Scientist: The target is a DUF2325 domain-containing protein from Bacillota, possibly a single domain of it: MSIVLVGGHDRMQDEYKQICCKRGHRVKIYTQMPARFDKVIGNPDGIVLFTGTVSHKMILTALREAKKKKISVFRSHTSSANSLEELLTKMEGTTNGTVCPS

Our mutations go into a 79-residue minibinder, which starts as: SNQRRKERILRRLQRLYNRNRGLFTEPEDEEILEIFRMAIEFLEQHTGEVTEQLVRKLQNGLRFLQRVVRKKRRELGLQ

Structure prediction before any mutation:
């Protein structure tokens, strides 16, 4: 799946990419609000939202874009590797696990 | 202590939400209410260390939501 990851720690970006890649996903990571975030978020298959590390303004923008584009949002206040694994499991369960290589 | 500061922010956030939630009736307001609820739930469930950094993030979040409420009240002519 294609994933937009909002938040997290800058220092963990490589680890986030590794976790997503091992599970068969492509990820774009935004730890800070970029210019035109409403445009760059695109139309991914899902959004992972780490609410504890980003401003409420960035959260609001992400939630509104997801609603408009009917993209599922999976949220956690923590941004650890384990938190990402848990959210990806929920996301994969919502898309009926058949997107995994099996 | 930072724990007391967190508790104060929680009470202010709850009061802000409870007093103003009824103003956010449009479909475009749904995400604002969701952010309020997420912030309150986080603080109610938080049991870990309350760092200075966490307190600053909570204060910034409270200020943002206060601005959102002021904007909504202005739009409705309630100022």
């Amino acid at each position: 799946m294609s994933i937009v990851l909002v938040g997290g720690h800058d220092r963990m970006q490589d680890e986030y990419k590794q976790i997503c890649c091992k599970r068969g996903h492509r990820v774009k990571i935004y730890t800070q609000m970029p210019a035109r975030f409403d445009k760059v978020i695109g139309n991914p298959d899902g959004i992972v939202l780490f609410t504890g590390t980003v401003s409420h303004k960035m959260i609001l923008t992400a939630l509104r874009e997801a609603k408009k584009k009917k993209i599922s949002v999976f949220r956690s206040h923590t941004s650890s590797a384990n938190s990402l694994e848990e959210l990806l499991t929920k996301m994969e369960g919502t898309t009926n696990g058949t997107v995994c290589p099996s | 202590s930072n724990q007391r500061r967190k508790e104060r922010i929680l009470r202010r956030l709850q009061r802000l939400y409870n007093r103003n939630r009824g103003l956010f009736t449009e479909p475009e307001d749904e995400e604002i209410l969701e952010i309020f609820r997420m912030a309150i739930e986080f603080l109610e469930q938080h049991t870990g260390e309350v760092t200075e950094q966490l307190v600053r993030k909570l204060q910034n979040g409270l200020r943002f939501l206060q601005r959102v409420v002021r904007k909504k009240r202005r739009e409705l002519g309630l100022q």

Where do the two meet?

Colleague: At a mostly helical patch. Every structure and binding effect here is predicted by a model rather than measured in a laboratory.

On the binder's second helix, Ile32 rests on target Leu60, and Ile35 on target His56, Ile59 and Leu60. Binder Glu30 and Glu31 form salt bridges with target Lys67, as binder Glu34 does with target Arg75. Backbone hydrogen bonds link binder Pro27 and Glu28 to target Lys67 and Arg64, respectively. From the third helix, binder Phe64 covers target His56, Lys57 and Leu60, while the binder's own Lys57 hydrogen-bonds to the backbone of target Gly52.

Scientist: Is complex formation favoured or disfavoured by threonine in place of Ile32?

Colleague: Disfavoured, in the prediction. Isoleucine offers target Leu60 a wholly nonpolar surface, which the smaller, polar threonine probably cannot match. The mutant has no reliable placement, and the start remains the running best.

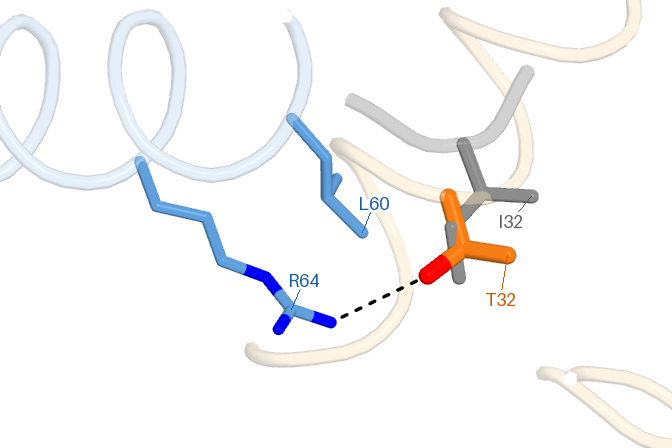
Threonine in place of Ile32 beside target Leu60 and Arg64, with the old side chain gray, the new one orange and target residues blue. Each close-up shows one of several predicted models, with close polar atoms joined by dashes; some don't hold up in repeat predictions, and the text doesn't count them.

Scientist: Tell me if tyrosine in place of Met38 compromises binding.

Colleague: Yes, predicted binding is badly compromised. Methionine only grazes target Thr51, Ile59, Leu63 and Arg75. A rigid ring may not fit among them, though the mutant's arrangement is uncertain.

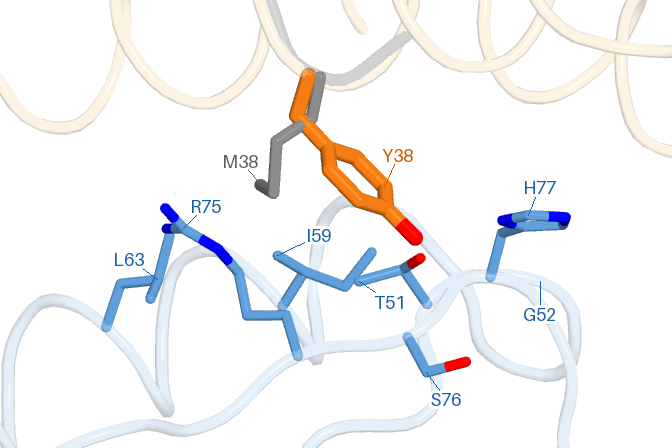
Tyrosine in place of Met38, overlaid on the earlier pose near target Thr51, Ile59, Leu63 and Arg75.

Scientist: What's the binding verdict on tyrosine in place of Phe64?

Colleague: Unfavourable: much weaker predicted binding. Phenylalanine lies against target His56, Lys57 and Leu60, where an added hydroxyl might be crowded or cut off from water. The model settles on no clear complex.

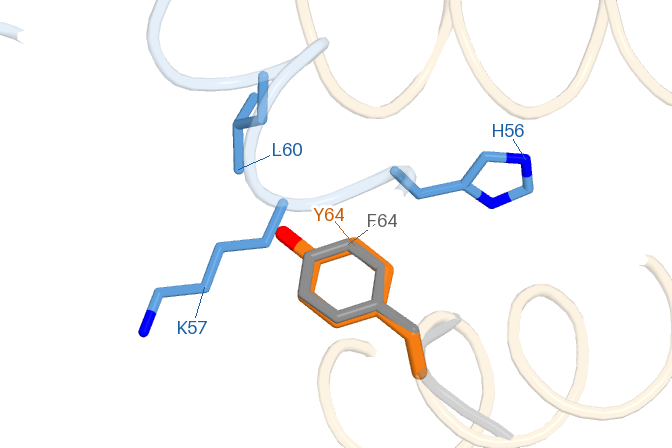
Tyrosine in place of Phe64, overlaid on the earlier pose near target His56, Lys57 and Leu60.

Scientist: I'm curious whether methionine in place of Glu34, with valine in place of Phe64, holds the target more firmly than the running best does.

Colleague: No, far less firmly, as modelled. Methionine cannot keep the salt bridge to target Arg75, and valine lacks phenylalanine's reach. Either could matter, and the new contacts are unresolved.

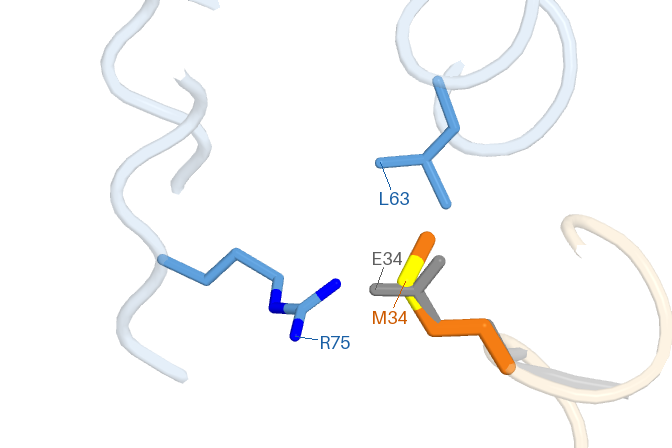
Methionine in place of Glu34, overlaid on the earlier pose near target Leu63 and Arg75.

Scientist: Does tyrosine in place of Ile35 favour or disfavour the complex?

Colleague: It is predicted to disfavour it strongly. Isoleucine nestles against target His56, Ile59 and Leu60, probably leaving too little room for tyrosine. No dependable geometry emerges to confirm that.

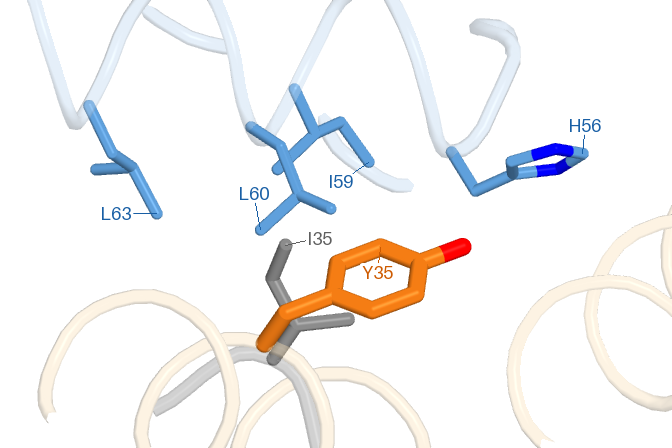
Tyrosine in place of Ile35, with target His56, Ile59, Leu60 and Leu63.

Scientist: Does tyrosine in place of Glu30 compromise binding?

Colleague: Yes, severely, according to the model, which cannot place this mutant with any certainty. Losing the negative charge that pairs with target Lys67 is a plausible cause.

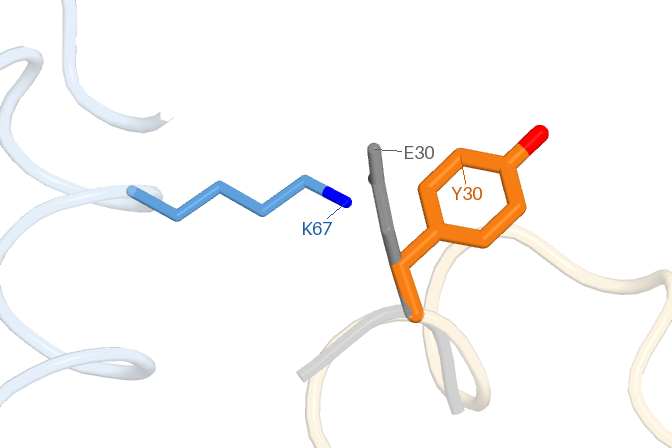
Tyrosine in place of Glu30, with target Lys67.

Scientist: What's the verdict on phenylalanine in place of Ile32?

Colleague: Unfavourable: far weaker computed binding. The contact with target Leu60 gives way to an uncertain arrangement. Phenylalanine is hydrophobic too, so shape seems to matter here.

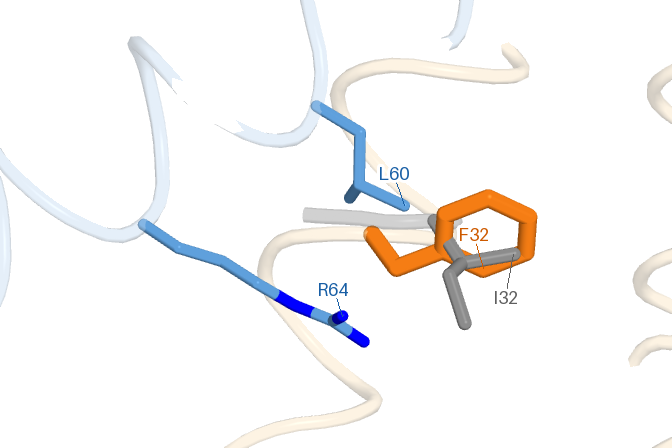
Phenylalanine in place of Ile32, overlaid on the earlier pose near target Leu60 and Arg64.

Scientist: I'd appreciate your insight on tryptophan in place of Ile32 plus aspartate in place of Gly61. Is the target bound more firmly?

Colleague: No, much less firmly in the prediction, with no trustworthy structure. Tryptophan may crowd target Leu60, while aspartate adds bulk and charge where glycine just brushes target His56. Their effects cannot be separated.

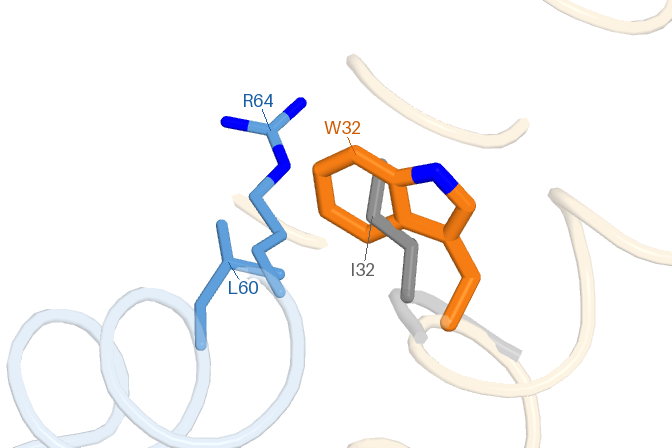
Tryptophan in place of Ile32, with target Leu60 and Arg64.

Scientist: Is the complex favoured or disfavoured by methionine in place of Ile32?

Colleague: Heavily disfavoured, as computed. Its contacts are unclear, but a flexible chain may sit less snugly on target Leu60 than branched isoleucine does. The start is still the running best.

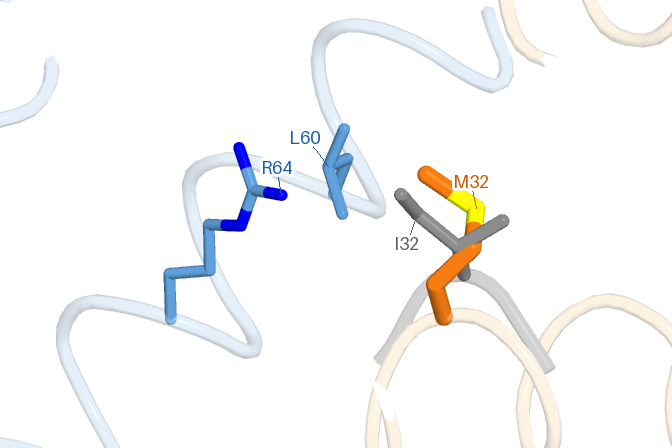
Methionine in place of Ile32, overlaid on the earlier pose near target Leu60 and Arg64.

Scientist: Tell me if glutamate in place of Phe42 compromises binding.

Colleague: It doesn't; it strengthens predicted binding. Phenylalanine has no consistent partner on the target, whereas glutamate lies against target His77, whose polar ring may suit a carboxylate. Binder Lys57 also gains a hydrogen bond to the backbone of target Thr51. This mutant becomes the running best.

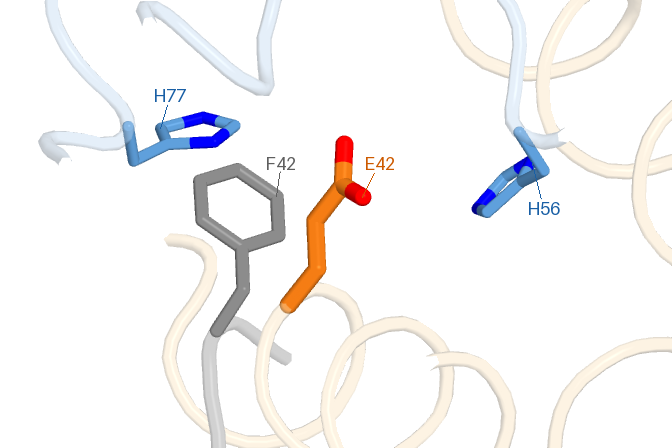
Glutamate in place of Phe42, with target His56 and His77.

Scientist: What's the binding verdict on asparagine in place of binder Lys57, together with leucine in place of Gly61?

Colleague: Unfavourable: much weaker modelled binding, and no reliable placement. Asparagine may be too short for lysine's bonds to the backbone of target Thr51 and Gly52, or leucine may crowd target His56. Neither mutation is kept.

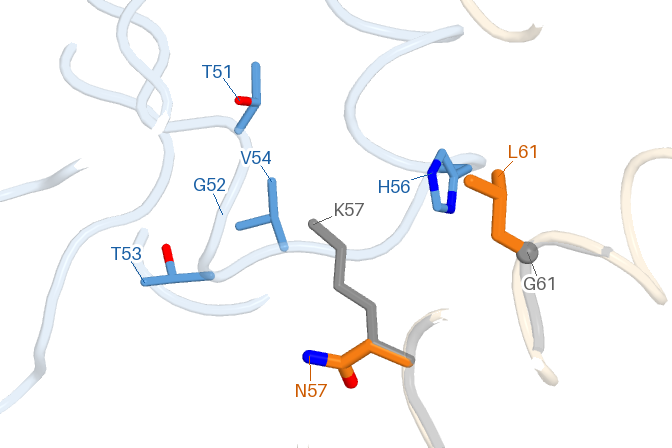
Asparagine in place of Lys57 and leucine in place of Gly61, overlaid on the earlier pose near target Thr51, Gly52 and His56.

Scientist: I wonder whether leucine in place of Phe64 leaves the target bound more firmly than the running best does.

Colleague: No, about as firmly, by prediction. Leucine keeps target His56 and Lys57 but loses Leu60. Binder Glu28 loses its backbone bond with target Arg64, while binder Lys57 settles against target His56, perhaps compensating. Phe64 stays.

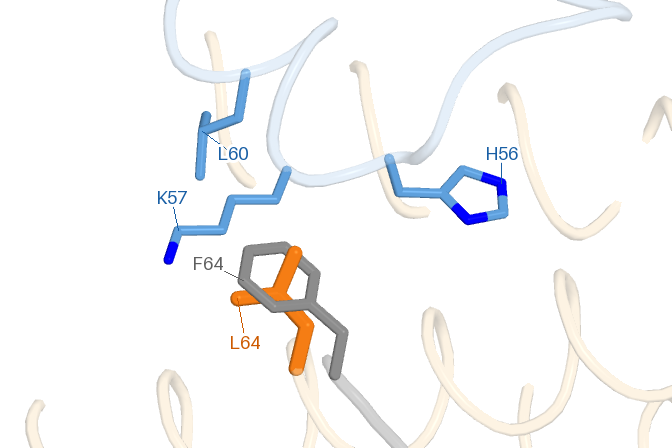
Leucine in place of Phe64, with target His56, Lys57 and Leu60.

Scientist: With Glu42 now in the binder, is complex formation favoured or disfavoured by methionine in place of Ile32?

Colleague: Strongly disfavoured again in the model. Methionine meets target Leu60 as isoleucine does, although the backbone bond between binder Glu28 and target Arg64 disappears. The contacts hardly explain so large a drop. Ile32 stays.

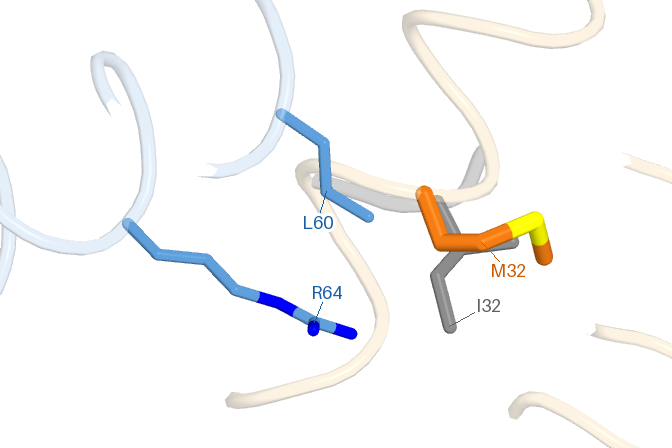
Methionine in place of Ile32, with target Leu60 and Arg64.

Scientist: Tell me whether tyrosine in place of Leu58 compromises binding.

Colleague: It doesn't; binding is expected to strengthen. Leucine makes no lasting contact, but tyrosine reaches target His56, and binder Lys57 now leans on that histidine too. The longer aromatic side chain probably helps enclose it. Tyr58 joins Glu42 in the running best.

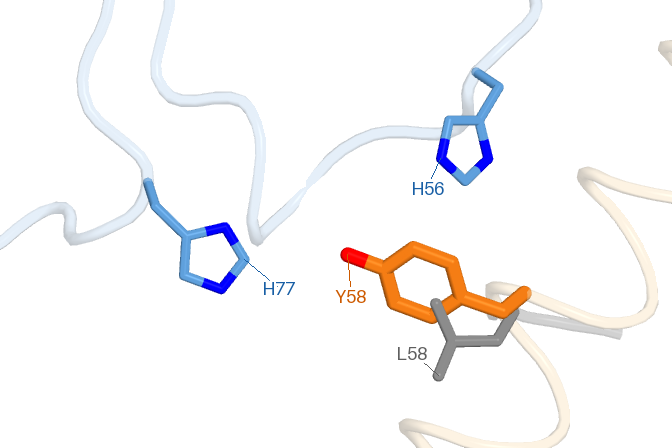
Tyrosine in place of Leu58, with target His56 and His77.

Scientist: What's the verdict on proline in place of Glu31 with valine in place of Ile35?

Colleague: Favourable: stronger predicted binding, so both carry forward. Proline keeps glutamate's contacts with target Leu63, Arg64 and Lys67, minus the salt bridge. Valine retains target His56 and Leu60 but not Ile59, and the backbone bonds of binder Pro27 and Glu28 vanish. These losses don't explain the gain. Proline might steady the beginning of its helix, or valine might allow a closer fit, but neither can be credited alone.

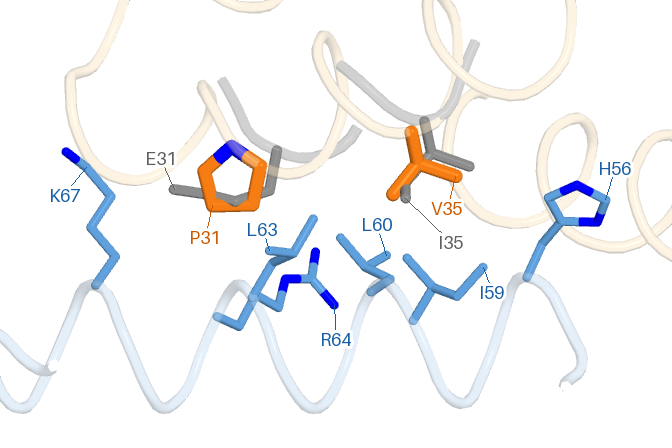
Proline in place of Glu31 and valine in place of Ile35, with target His56, Ile59, Leu60, Leu63, Arg64 and Lys67.

Scientist: I'm curious whether methionine in place of Ile32 plus histidine in place of Met38 holds the target more firmly.

Colleague: No, far less firmly, as computed. In the running best, Ile32 touches target Leu60 and Arg64, and Met38 now sits against target Thr51, Ile59 and Arg75. Their replacements keep only Leu60 and Thr51, respectively. Binder Val35 picks up target Ile59, apparently too little to offset the thinner packing. Both mutations are dropped.

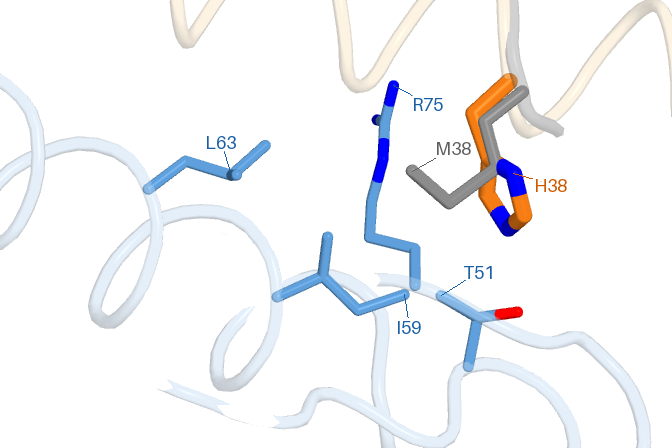
Histidine in place of Met38, with target Thr51, Ile59, Leu63 and Arg75.

Scientist: Is the complex favoured or disfavoured by serine in place of Met38 with tyrosine in place of binder Lys57?

Colleague: Greatly disfavoured, in the prediction. Serine gives up methionine's contacts. Tyrosine still touches target His56 and bonds to the target backbone, at Thr51 and Val54 rather than Thr51 and Gly52. The lost packing is a plausible cause, though tyrosine may contribute. The running best is unchanged.

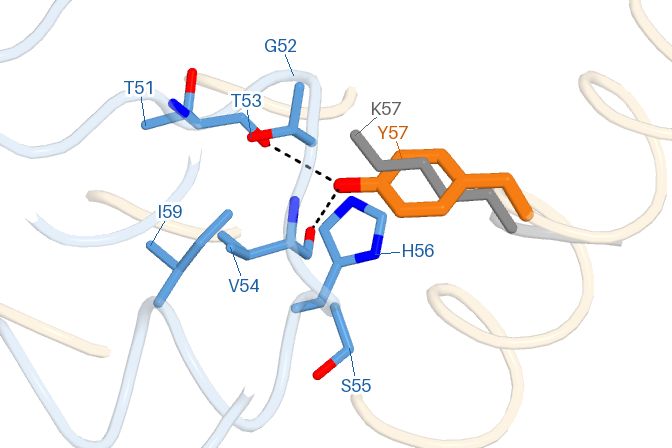
Tyrosine in place of binder Lys57, with target Thr51, Gly52, Val54 and His56.

Scientist: Which design ranks highest overall?

Colleague: The one carrying Pro31, Val35, Glu42 and Tyr58. It is predicted to bind far better than the start, with a confidently modelled interface: SNQRRKERILRRLQRLYNRNRGLFTEPEDEPILEVFRMAIEELEQHTGEVTEQLVRKYQNGLRFLQRVVRKKRRELGLQ

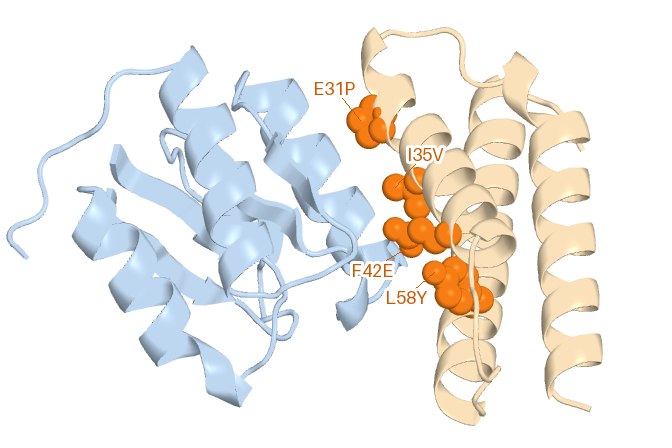
The whole final complex, with the target pale blue, the binder pale orange and side chains that differ from the start as orange spheres.

Scientist: So what does this target want from a binder?

Colleague: The predictions favour closely fitted nonpolar side chains along the target helix bearing His56, Ile59, Leu60 and Leu63. On the binder, that means isoleucine at 32, flexible methionine at 38, and proline at 31 paired with valine at 35. Phenylalanine or leucine serves at 64. Target His56 is surrounded by binder Val35, Ala39, Lys57, Tyr58 and Phe64, with the aromatic ring preferred over leucine at 58.

Around that core, they favour polar partners: binder Glu34 pairing with target Arg75, binder Glu42 hydrogen-bonding to target Thr51 and His77, and binder Lys57 reaching the target backbone at Thr51 and Gly52.

They argue against tyrosine at binder positions 30, 35, 38 and 64, and against threonine, phenylalanine or methionine at 32. Enlarging binder Gly61 or putting histidine or serine at 38 also looks risky, though that evidence comes only from paired mutations.